The target is a DUF4280 domain-containing protein: MPGLILHFGASVMCAHPPGLVTLPAPVQQKVLVGMQPVATALDTWLVSGCALTSSGGPFCATVQWQMFSTKVLAGGQPVVLQPSPPPGTGVGTGVSAPGPPMVQMMQIKVRGV

The starting antibody Fv, with its heavy (HC) and light (LC) chains each numbered sequentially: VH: DVQLQESGPSLVKPSQTLSLTCSVTGDSITRSLWSWIRKFPGNRLEYMGYVSPDGRTVYNPSLKSRISITRDTSKNQYYLDLNSVTTEDTATYYCANLDQGYWGQGTLVTVSA VL: DIVLTQSPATLSVTPGNSVSLSCRASQSVGTLLHWYQQKSHESPRLLIKAAKFRFSGIPSRFSGSGSGTDFTLSINSVETEDFGMYFCQQQYYLPYTFGGGTKLEIK

Computed backbone of the complex, before any changes:
């Protein structure tokens, strides 16, 4: 499935605004897109400020991406792909409080399959 | 390298509070989720809860009235308090960063009169 | 709570043979299912993240598959260092839960 290669520094929100989704510690930093490390299947994307955190129940703690390249690897792991340019619904889900993340901004030039 | 080490008493009397410290080196506790897990005799594992990068906590509902997870970011440590323990709380307690695969060595805490 | 049922409870195998370990969830966990190895007196070691992604430093003889409710950990050509306990863990919904484990032992 072709898609845009996701990377460190992309602007992403969880399904429950204003929850901010970030990648603070990319697993690999050698393979870049737009001068930013490419995201892979082993990266953990953290959420801060999920609107559900005030409830005492489940809230988004991390995002698990669900769309990966079948051919492109970085650090031995499949790279994360997104099918559409931002802004839009990302292919992934919140962990602890399921719901799709929203990709607000990312690079739009480099695609993988 | 990231290392986690549990510390605290190995023997606690019933009705007292079990208190453990996880000391983390090689990474900041403000950059990931940090968990407590325990393993009972007979190899049953139970997820207890976590503290998030912004200091918020999530607890297993089975423990919610008894558990407290706190942290001290200046010492790079996080803590488990489990109140009103019984012999059924005897277990090996682990601190862990589940997303990055780091676990402490575990500490056996025995609850007995 | 989502119950994870591992089978068999014990697998006896001669080194060099291949095995498959099963984990079944009481309801769908998507792909948010992880596999751990734990040897005696050691901490759990993450083997497979998110059903199929082998974690850093894990030998290629380990592989994972499945989604939804049925998951498999495969070990091709078991080595003596592989004996121990194997646990699955779901991270789909709180509380996160672990399976009861499969003991892999020498035949």
């Amino acid at each position: 499935m072709p898609g845009l290669i996701l990377h460190f520094g992309a602007s992403v929100m969880c399904a429950h605004p204003p929850g901010l989704v970030t990648l603070p510690a990319p697993v690999q930093q050698k393979v870049l897109v737009g001068m930013q490390p490419v995201a892979t299947a082993l990266d953990t994307w953290l959420v801060s400020g999920c609107a559900l955190t005030s409830s005492g129940g489940p809230f988004c703690a991390t995002v698990q991406w669900q769309m990966f390249s079948t051919k492109v690897l970085a650090g031995g792991q499949p790279v994360v792909l997104q099918p559409s340019p931002p802004p839009g619904t990302g292919v992934g889900t919140g962990v602890s409080a399921p719901g799709p993340p929203m990709v607000q901004m990312m690079q739009i030039k480099v695609r993988g399959v | 390298d990231v290392q986690l080490q549990e510390s605290g008493p190995s023997l606690v009397k019933p009705s007292q509070t079990l208190s453990l410290t996880c000391s983390v080196t090689g990474d900041s506790i403000t950059r990931s989720l940090w968990s407590w897990i325990r393993k009972f005799p007979g190899n049953r594992l139970e997820y207890m809860g976590y503290v998030s990068p912004d200091g918020r906590t999530v607890y297993n509902p089975s423990l919610k009235s008894r558990i407290s997870i706190t942290r001290d970011t200046s010492k790079n440590q996080y803590y488990l308090d489990l109140n009103s323990v019984t012999t059924e709380d005897t277990a090996t307690y682990y601190c862990a960063n589940l997303d990055q695969g780091y676990w402490g060595q575990g500490t056996l805490v025995t609850v007995s009169a | 709570d989502i119950v994870l049922t591992q089978s068999p409870a014990t697998l006896s195998v001669t080194p060099g043979n291949s095995v498959s370990l099963s984990c079944r969830a009481s309801q769908s966990v998507g792909t948010l299912l992880h596999w751990y190895q734990q040897k005696s007196h050691e901490s759990p070691r993450l083997l497979i993240k998110a059903a199929k992604f082998r974690f850093s430093g894990i030998p290629s003889r380990f592989s994972g598959s499945g989604s939804g409710t049925d998951f498999t950990l495969s070990i091709n050509s078991v080595e003596t260092e592989d004996f121990g306990m194997y646990f699955c863990q779901q991270q789909y919904y709180l509380p996160y839960t672990f399976g009861g484990g499969t003991k892999l032992e020498i035949k």

All structures and changes in binding described here are computed predictions, not measurements.

## Design 1

Would HC R56->Y be a predicted gain or loss for binding to the target?

Result: A predicted loss. In the starting design, this CDR-H2 arginine lies against target T53 and hydrogen bonds to it. The tyrosine variant cannot be placed reliably on the target, so its contacts are unknown. A rigid ring may suit the site less than a flexible, positively charged side chain. The starting design remains the reference, the best design so far and the basis for the next replacement.

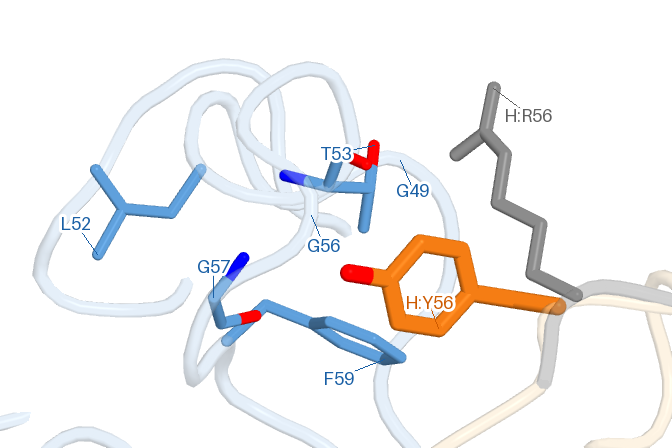
HC R56->Y near target T53 and F59, with the old side chain in gray, the new one in orange and target residues in blue. These views use one predicted model apiece and draw its polar contacts as dashes; only those that persist from model to model count as bonds in the text.

## Design 2

How is HC D54->T expected to change binding?

Result: It erodes predicted binding and is dropped. The aspartate, also in CDR-H2, only grazes target S48 and G49, and threonine leaves the arrangement of the complex uncertain. Such faint contacts do not explain the loss.

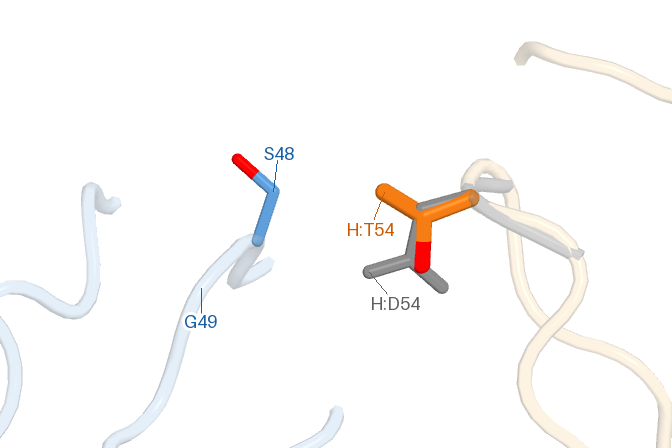
HC D54->T beside target S48 and G49.

## Design 3

For HC Y50->W/HC D54->L, what is the direction of any predicted change in binding?

Result: Steeply downward: modelled binding deteriorates, and neither replacement is kept. HC Y50 in CDR-H2 rests against target F59 and A61, while HC D54 skims target S48 and G49. The variant has no dependable placement. Tryptophan may be too bulky, or leucine a poor substitute for a charged group, but their effects cannot be separated.

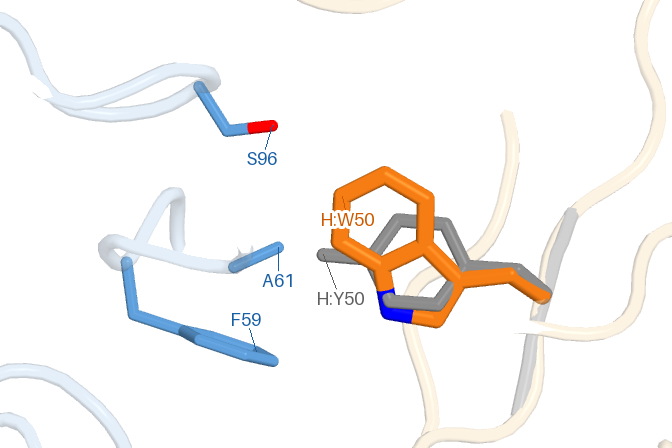
HC Y50->W with target F59, A61 and S96.

## Design 4

Following LC G30->Y, how does predicted binding compare with the reference?

Result: The variant is predicted to bind better and becomes the reference. Glycine at this CDR-L1 position makes no consistent contact, whereas tyrosine just reaches V91 on a target strand. Extending a side chain toward this hydrophobic residue plausibly buries more surface, although so light a contact may be only part of the explanation.

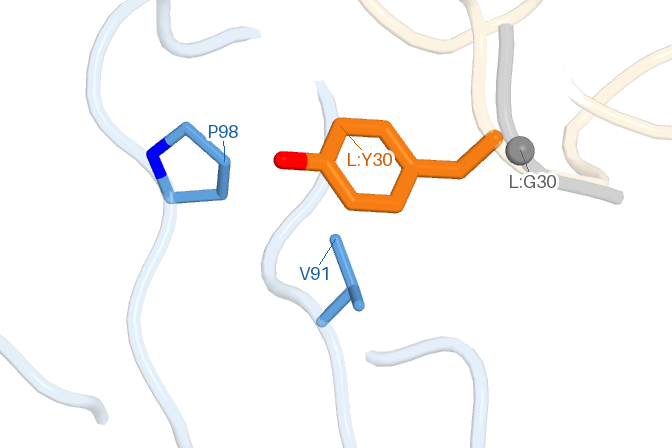
LC G30->Y near target V91 and P98.

## Design 5

Would LC Y30->W be a gain or a loss for modelled binding?

Result: Neither one: the prediction is about the same, so LC Y30 stays. Tyrosine's glancing contact with target V91 gives way to an equally light one between tryptophan and target Q66. The position seems to accept either aromatic residue, with no reward for the larger ring system.

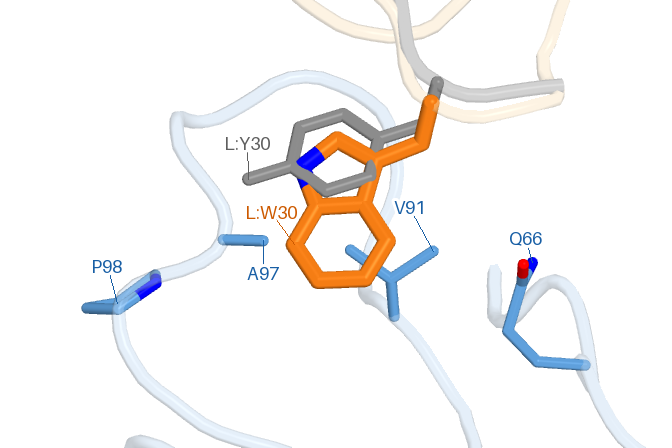
LC Y30->W among target Q66, V91 and P98.

## Design 6

What does HC L33->W/LC Y93->W do to predicted binding?

Result: It severely erodes predicted binding, and the pair is discarded. HC L33 in CDR-H1 brushes target strand residues L46, A61 and T62, while LC Y93 in CDR-L3 sits against target loop residues P58, V95 and S96. With two tryptophans, no trustworthy model of the complex emerges. Crowding at either site is a possible cause.

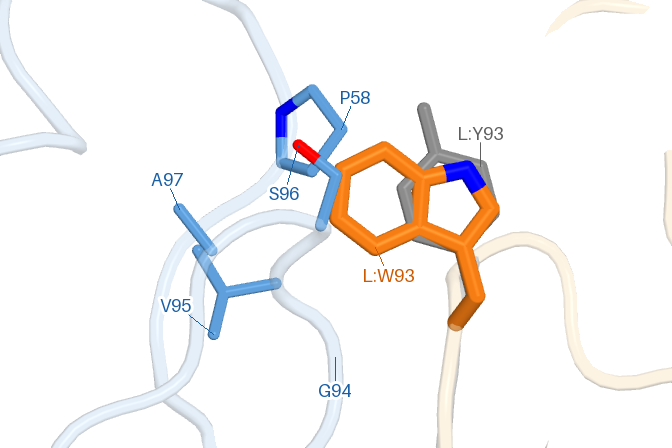
LC Y93->W with target P58, V95 and S96.

## Design 7

For LC F53->V/LC F55->M, which way, if any, does computed binding move?

Result: Sharply downward in the prediction, so both CDR-L2 phenylalanines stay. LC F53 covers a hydrophobic patch formed by target A41, F68 and P78, and LC F55 lies against target L42. How the variant would sit is unclear. The smaller valine and more flexible methionine may cover these loop residues less well than broad rings, though neither replacement is tested alone.

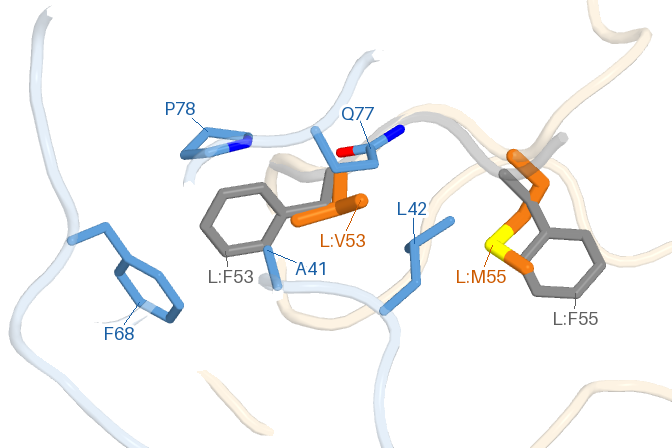
LC F53->V/LC F55->M with target A41, L42, F68 and P78.

## Design 8

After HC R31->K, how is the binder expected to compare with the reference?

Result: It is expected to bind comparably, and HC R31 is retained. Arginine and lysine at this CDR-H1 position both make only marginal contact with target P24 and L46. Elsewhere, LC Y93 loses its contact with target S96 at no evident cost. Exchanging one long, positive side chain for another probably matters little at such a lightly engaged site.

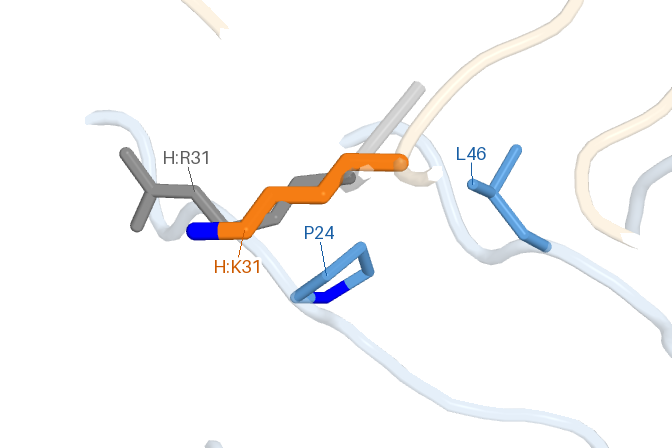
HC R31->K near target P24 and L46.

## Design 9

Would LC T31->I/LC Y92->Q bring a predicted gain or loss in binding?

Result: A large predicted gain, and this design becomes the reference. In CDR-L1, LC T31 hydrogen bonds to target Q66; isoleucine gives up that bond and instead nestles against target Q64 and Q66. Although glutamine has a polar tip, its methylene groups can support a hydrophobic neighbour.

In CDR-L3, LC Q92 trades tyrosine's contact with target P98 for a hydrogen bond to the backbone of target G92, keeping the backbone-to-backbone bond with target G94. LC Y93 also loses contact with target P58. Broader packing and the new hydrogen bond could both contribute, but the credit belongs to the pair.

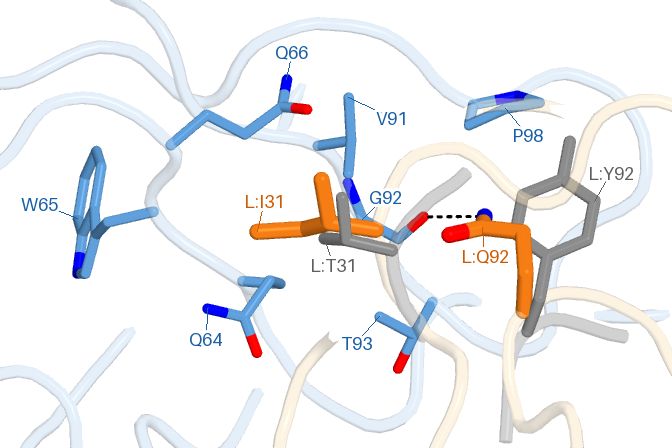
LC T31->I/LC Y92->Q with target Q64, Q66, G92 and P98.

## Design 10

How does LC F53->I change modelled binding?

Result: It greatly weakens modelled binding and is rejected. Isoleucine still meets target A41 and F68 but misses P78. Other contacts shift too: LC A50 gains one with target Q64, while HC L33 parts from target L46, LC Y30 parts from target V91, and LC K49 loses its hydrogen bond to the backbone of target L42. Hydrophobicity alone appears insufficient. The phenyl ring's reach and flat shape may help seat the whole binder.

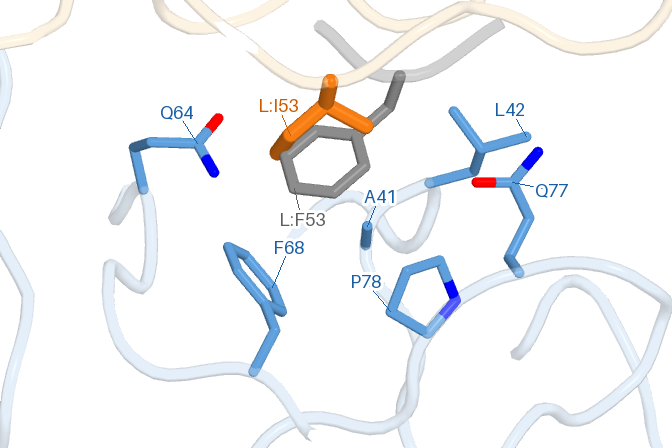
LC F53->I with target A41, F68 and P78.

## Design 11

For LC K49->S/LC Y93->K, what is the direction of any change in expected binding?

Result: Downward: expected binding deteriorates greatly, and the reference stands. The framework residue LC K49 leans on target L42 and hydrogen bonds to both its backbone and target T44. LC Y93 contacts target S96 and P98. No reliable binding arrangement is found for the variant. Serine is probably too short to reproduce lysine's bonds, and lysine lacks tyrosine's flat face, so either replacement could be responsible.

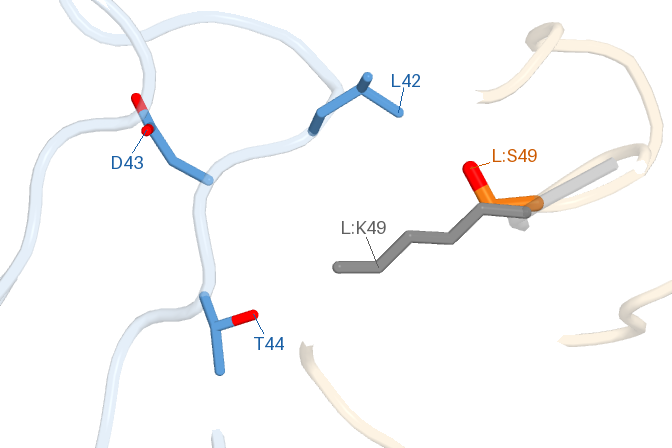
LC K49->S beside target L42, D43 and T44.

## Design 12

Following HC R56->K/LC L32->T, how does computed binding compare with the reference?

Result: The variant is computed to bind better, and both replacements enter the reference. HC R56 rests on target T53, whereas lysine makes no lasting contact. LC L32 in CDR-L1 presses against target Q64 and T93, which threonine only brushes. Meanwhile, LC Y30 gains contact with target Q66.

Since both replaced positions lose contact, their own interactions do not explain the gain. A smaller residue might let CDR-L1 settle differently, but neither replacement is isolated.

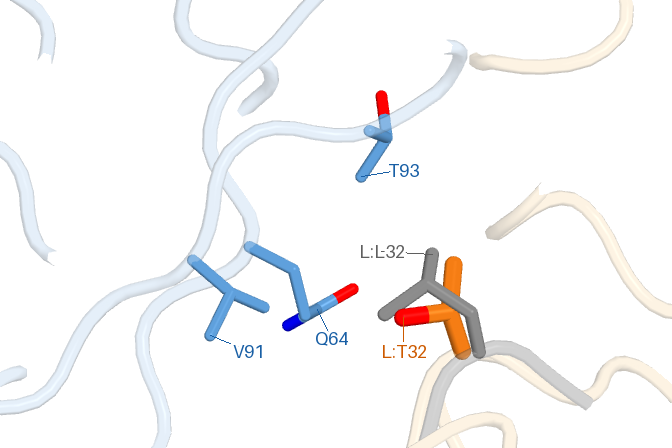
LC L32->T near target Q64, V91 and T93.

## Design 13

Would LC Q92->L be a gain or a loss for predicted binding?

Result: A predicted loss, so glutamine stays. Leucine preserves the contact with target T93 and the backbone bond with target G94, and adds contact with target P98. However, the hydrogen bond to the backbone of target G92 disappears, as does the contact between LC Y30 and target P98. This suggests that an amide able to pair with the target's backbone is worth more here than extra hydrophobic surface.

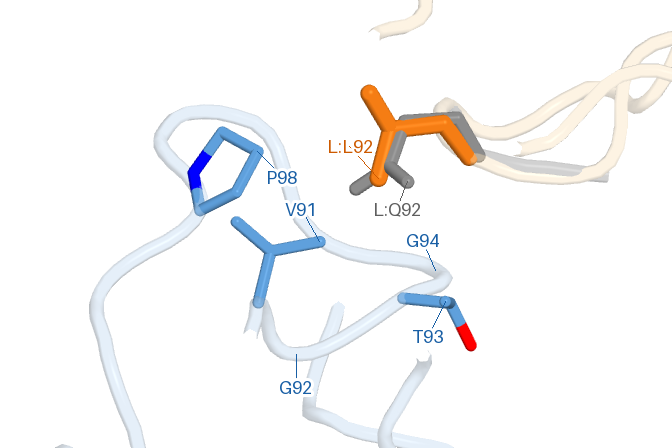
LC Q92->L with target G92, T93, G94 and P98.

## Design 14

What effect is LC L94->I expected to have on binding?

Result: It leaves predicted binding essentially as is and is not adopted. Both residues lie against target G94 from CDR-L3. They share size and hydrophobicity, and this contact appears insensitive to where the side chain branches.

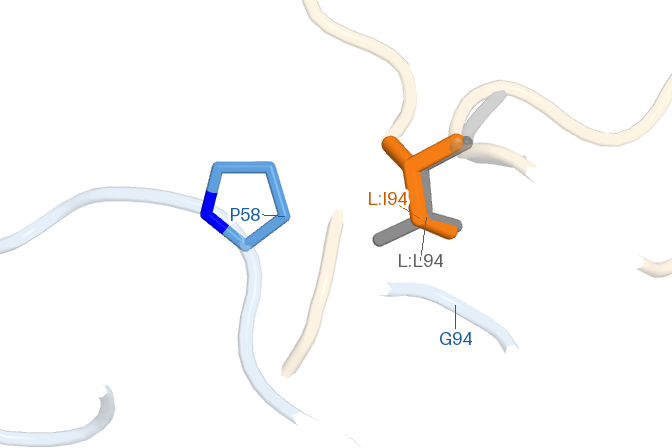
LC L94->I near target P58 and G94.

## Design 15

For LC S56->T, which way, if any, does modelled binding shift?

Result: No clear directional change is predicted, and serine is kept. Either residue at this CDR-L2 position only just reaches target L42. Threonine keeps the hydroxyl, and its added methyl group apparently finds little to cover.

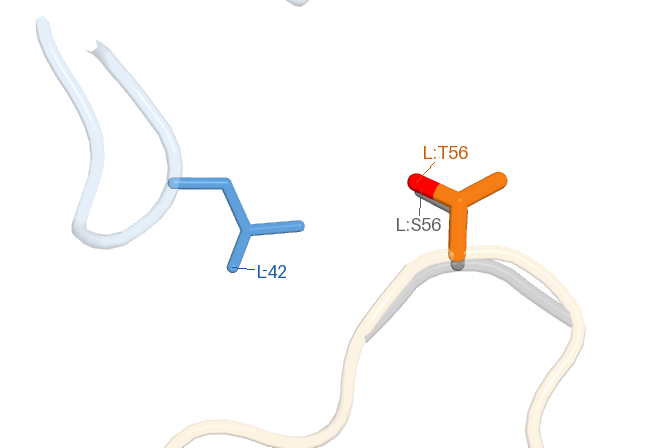
LC S56->T beside target L42.

## Design 16

With LC K49->D, how does predicted binding compare with the reference?

Result: The variant is predicted to bind far worse, so lysine remains. LC K49 lies along target L42 and hydrogen bonds to its backbone and to target T44, while the aspartate variant cannot be positioned with confidence. Aspartate is shorter and, when charged, cannot donate side-chain hydrogen bonds. It might also be repelled by target D43. Inadequate reach would fit the serine-containing variant as well.

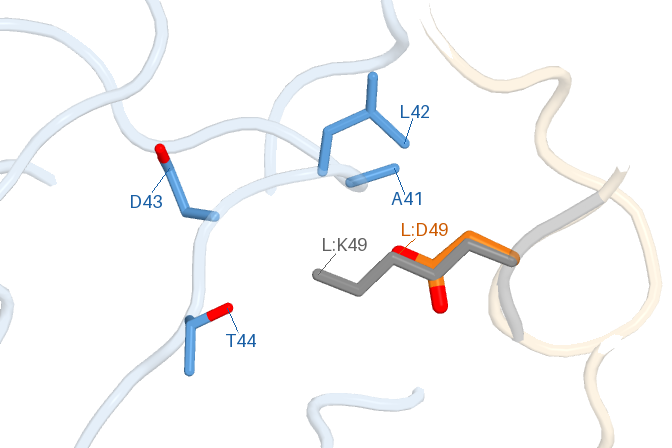
LC K49->D with target L42, D43 and T44.

## What the predictions favor

Design 12 is the best overall and is predicted to bind far better than the start. It carries HC R56->K/LC G30->Y/LC T31->I/LC L32->T/LC Y92->Q.

Its sequence: VH: DVQLQESGPSLVKPSQTLSLTCSVTGDSITRSLWSWIRKFPGNRLEYMGYVSPDGKTVYNPSLKSRISITRDTSKNQYYLDLNSVTTEDTATYYCANLDQGYWGQGTLVTVSA VL: DIVLTQSPATLSVTPGNSVSLSCRASQSVYITLHWYQQKSHESPRLLIKAAKFRFSGIPSRFSGSGSGTDFTLSINSVETEDFGMYFCQQQQYLPYTFGGGTKLEIK

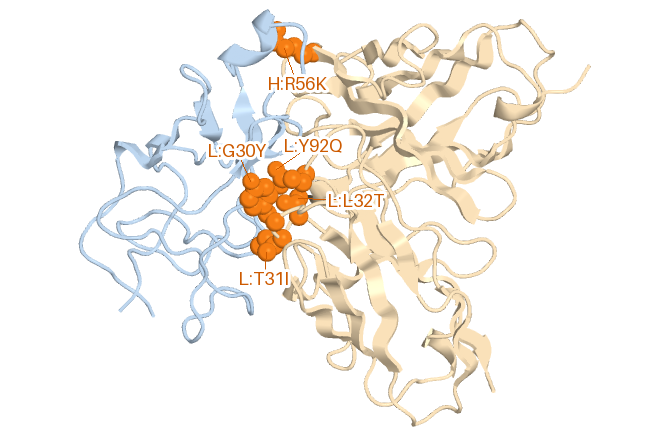
The whole final complex, with the target in pale blue, the binder in pale orange and side chains that differ from the start as orange spheres.

The light chain carries most of the modelled interface. Single replacements support a long, positive hydrogen bond donor at LC 49 for target L42 and T44, a phenyl ring at LC 53 for target A41, F68 and P78, and an amide at LC 92 for the backbone of target G92. They also favor an aromatic residue over glycine at LC 30, where the final tyrosine meets target Q66, V91 and P98.

Hydrophobic LC I31, small LC T32 and flexible HC K56 are favored only as members of pairs. Further packing comes from LC F55, Y93, L94 and Y96, and from HC L33, Y50, V58 and D99. Conservative replacements at HC 31, LC 56 and LC 94 make little predicted difference.

The predictions argue against aspartate at LC 49, branched aliphatic residues at LC 53, leucine at LC 92, tyrosine at HC 56 and threonine at HC 54. Tryptophan at HC 33, HC 50 or LC 93 also calls for caution, though that evidence comes only from paired replacements.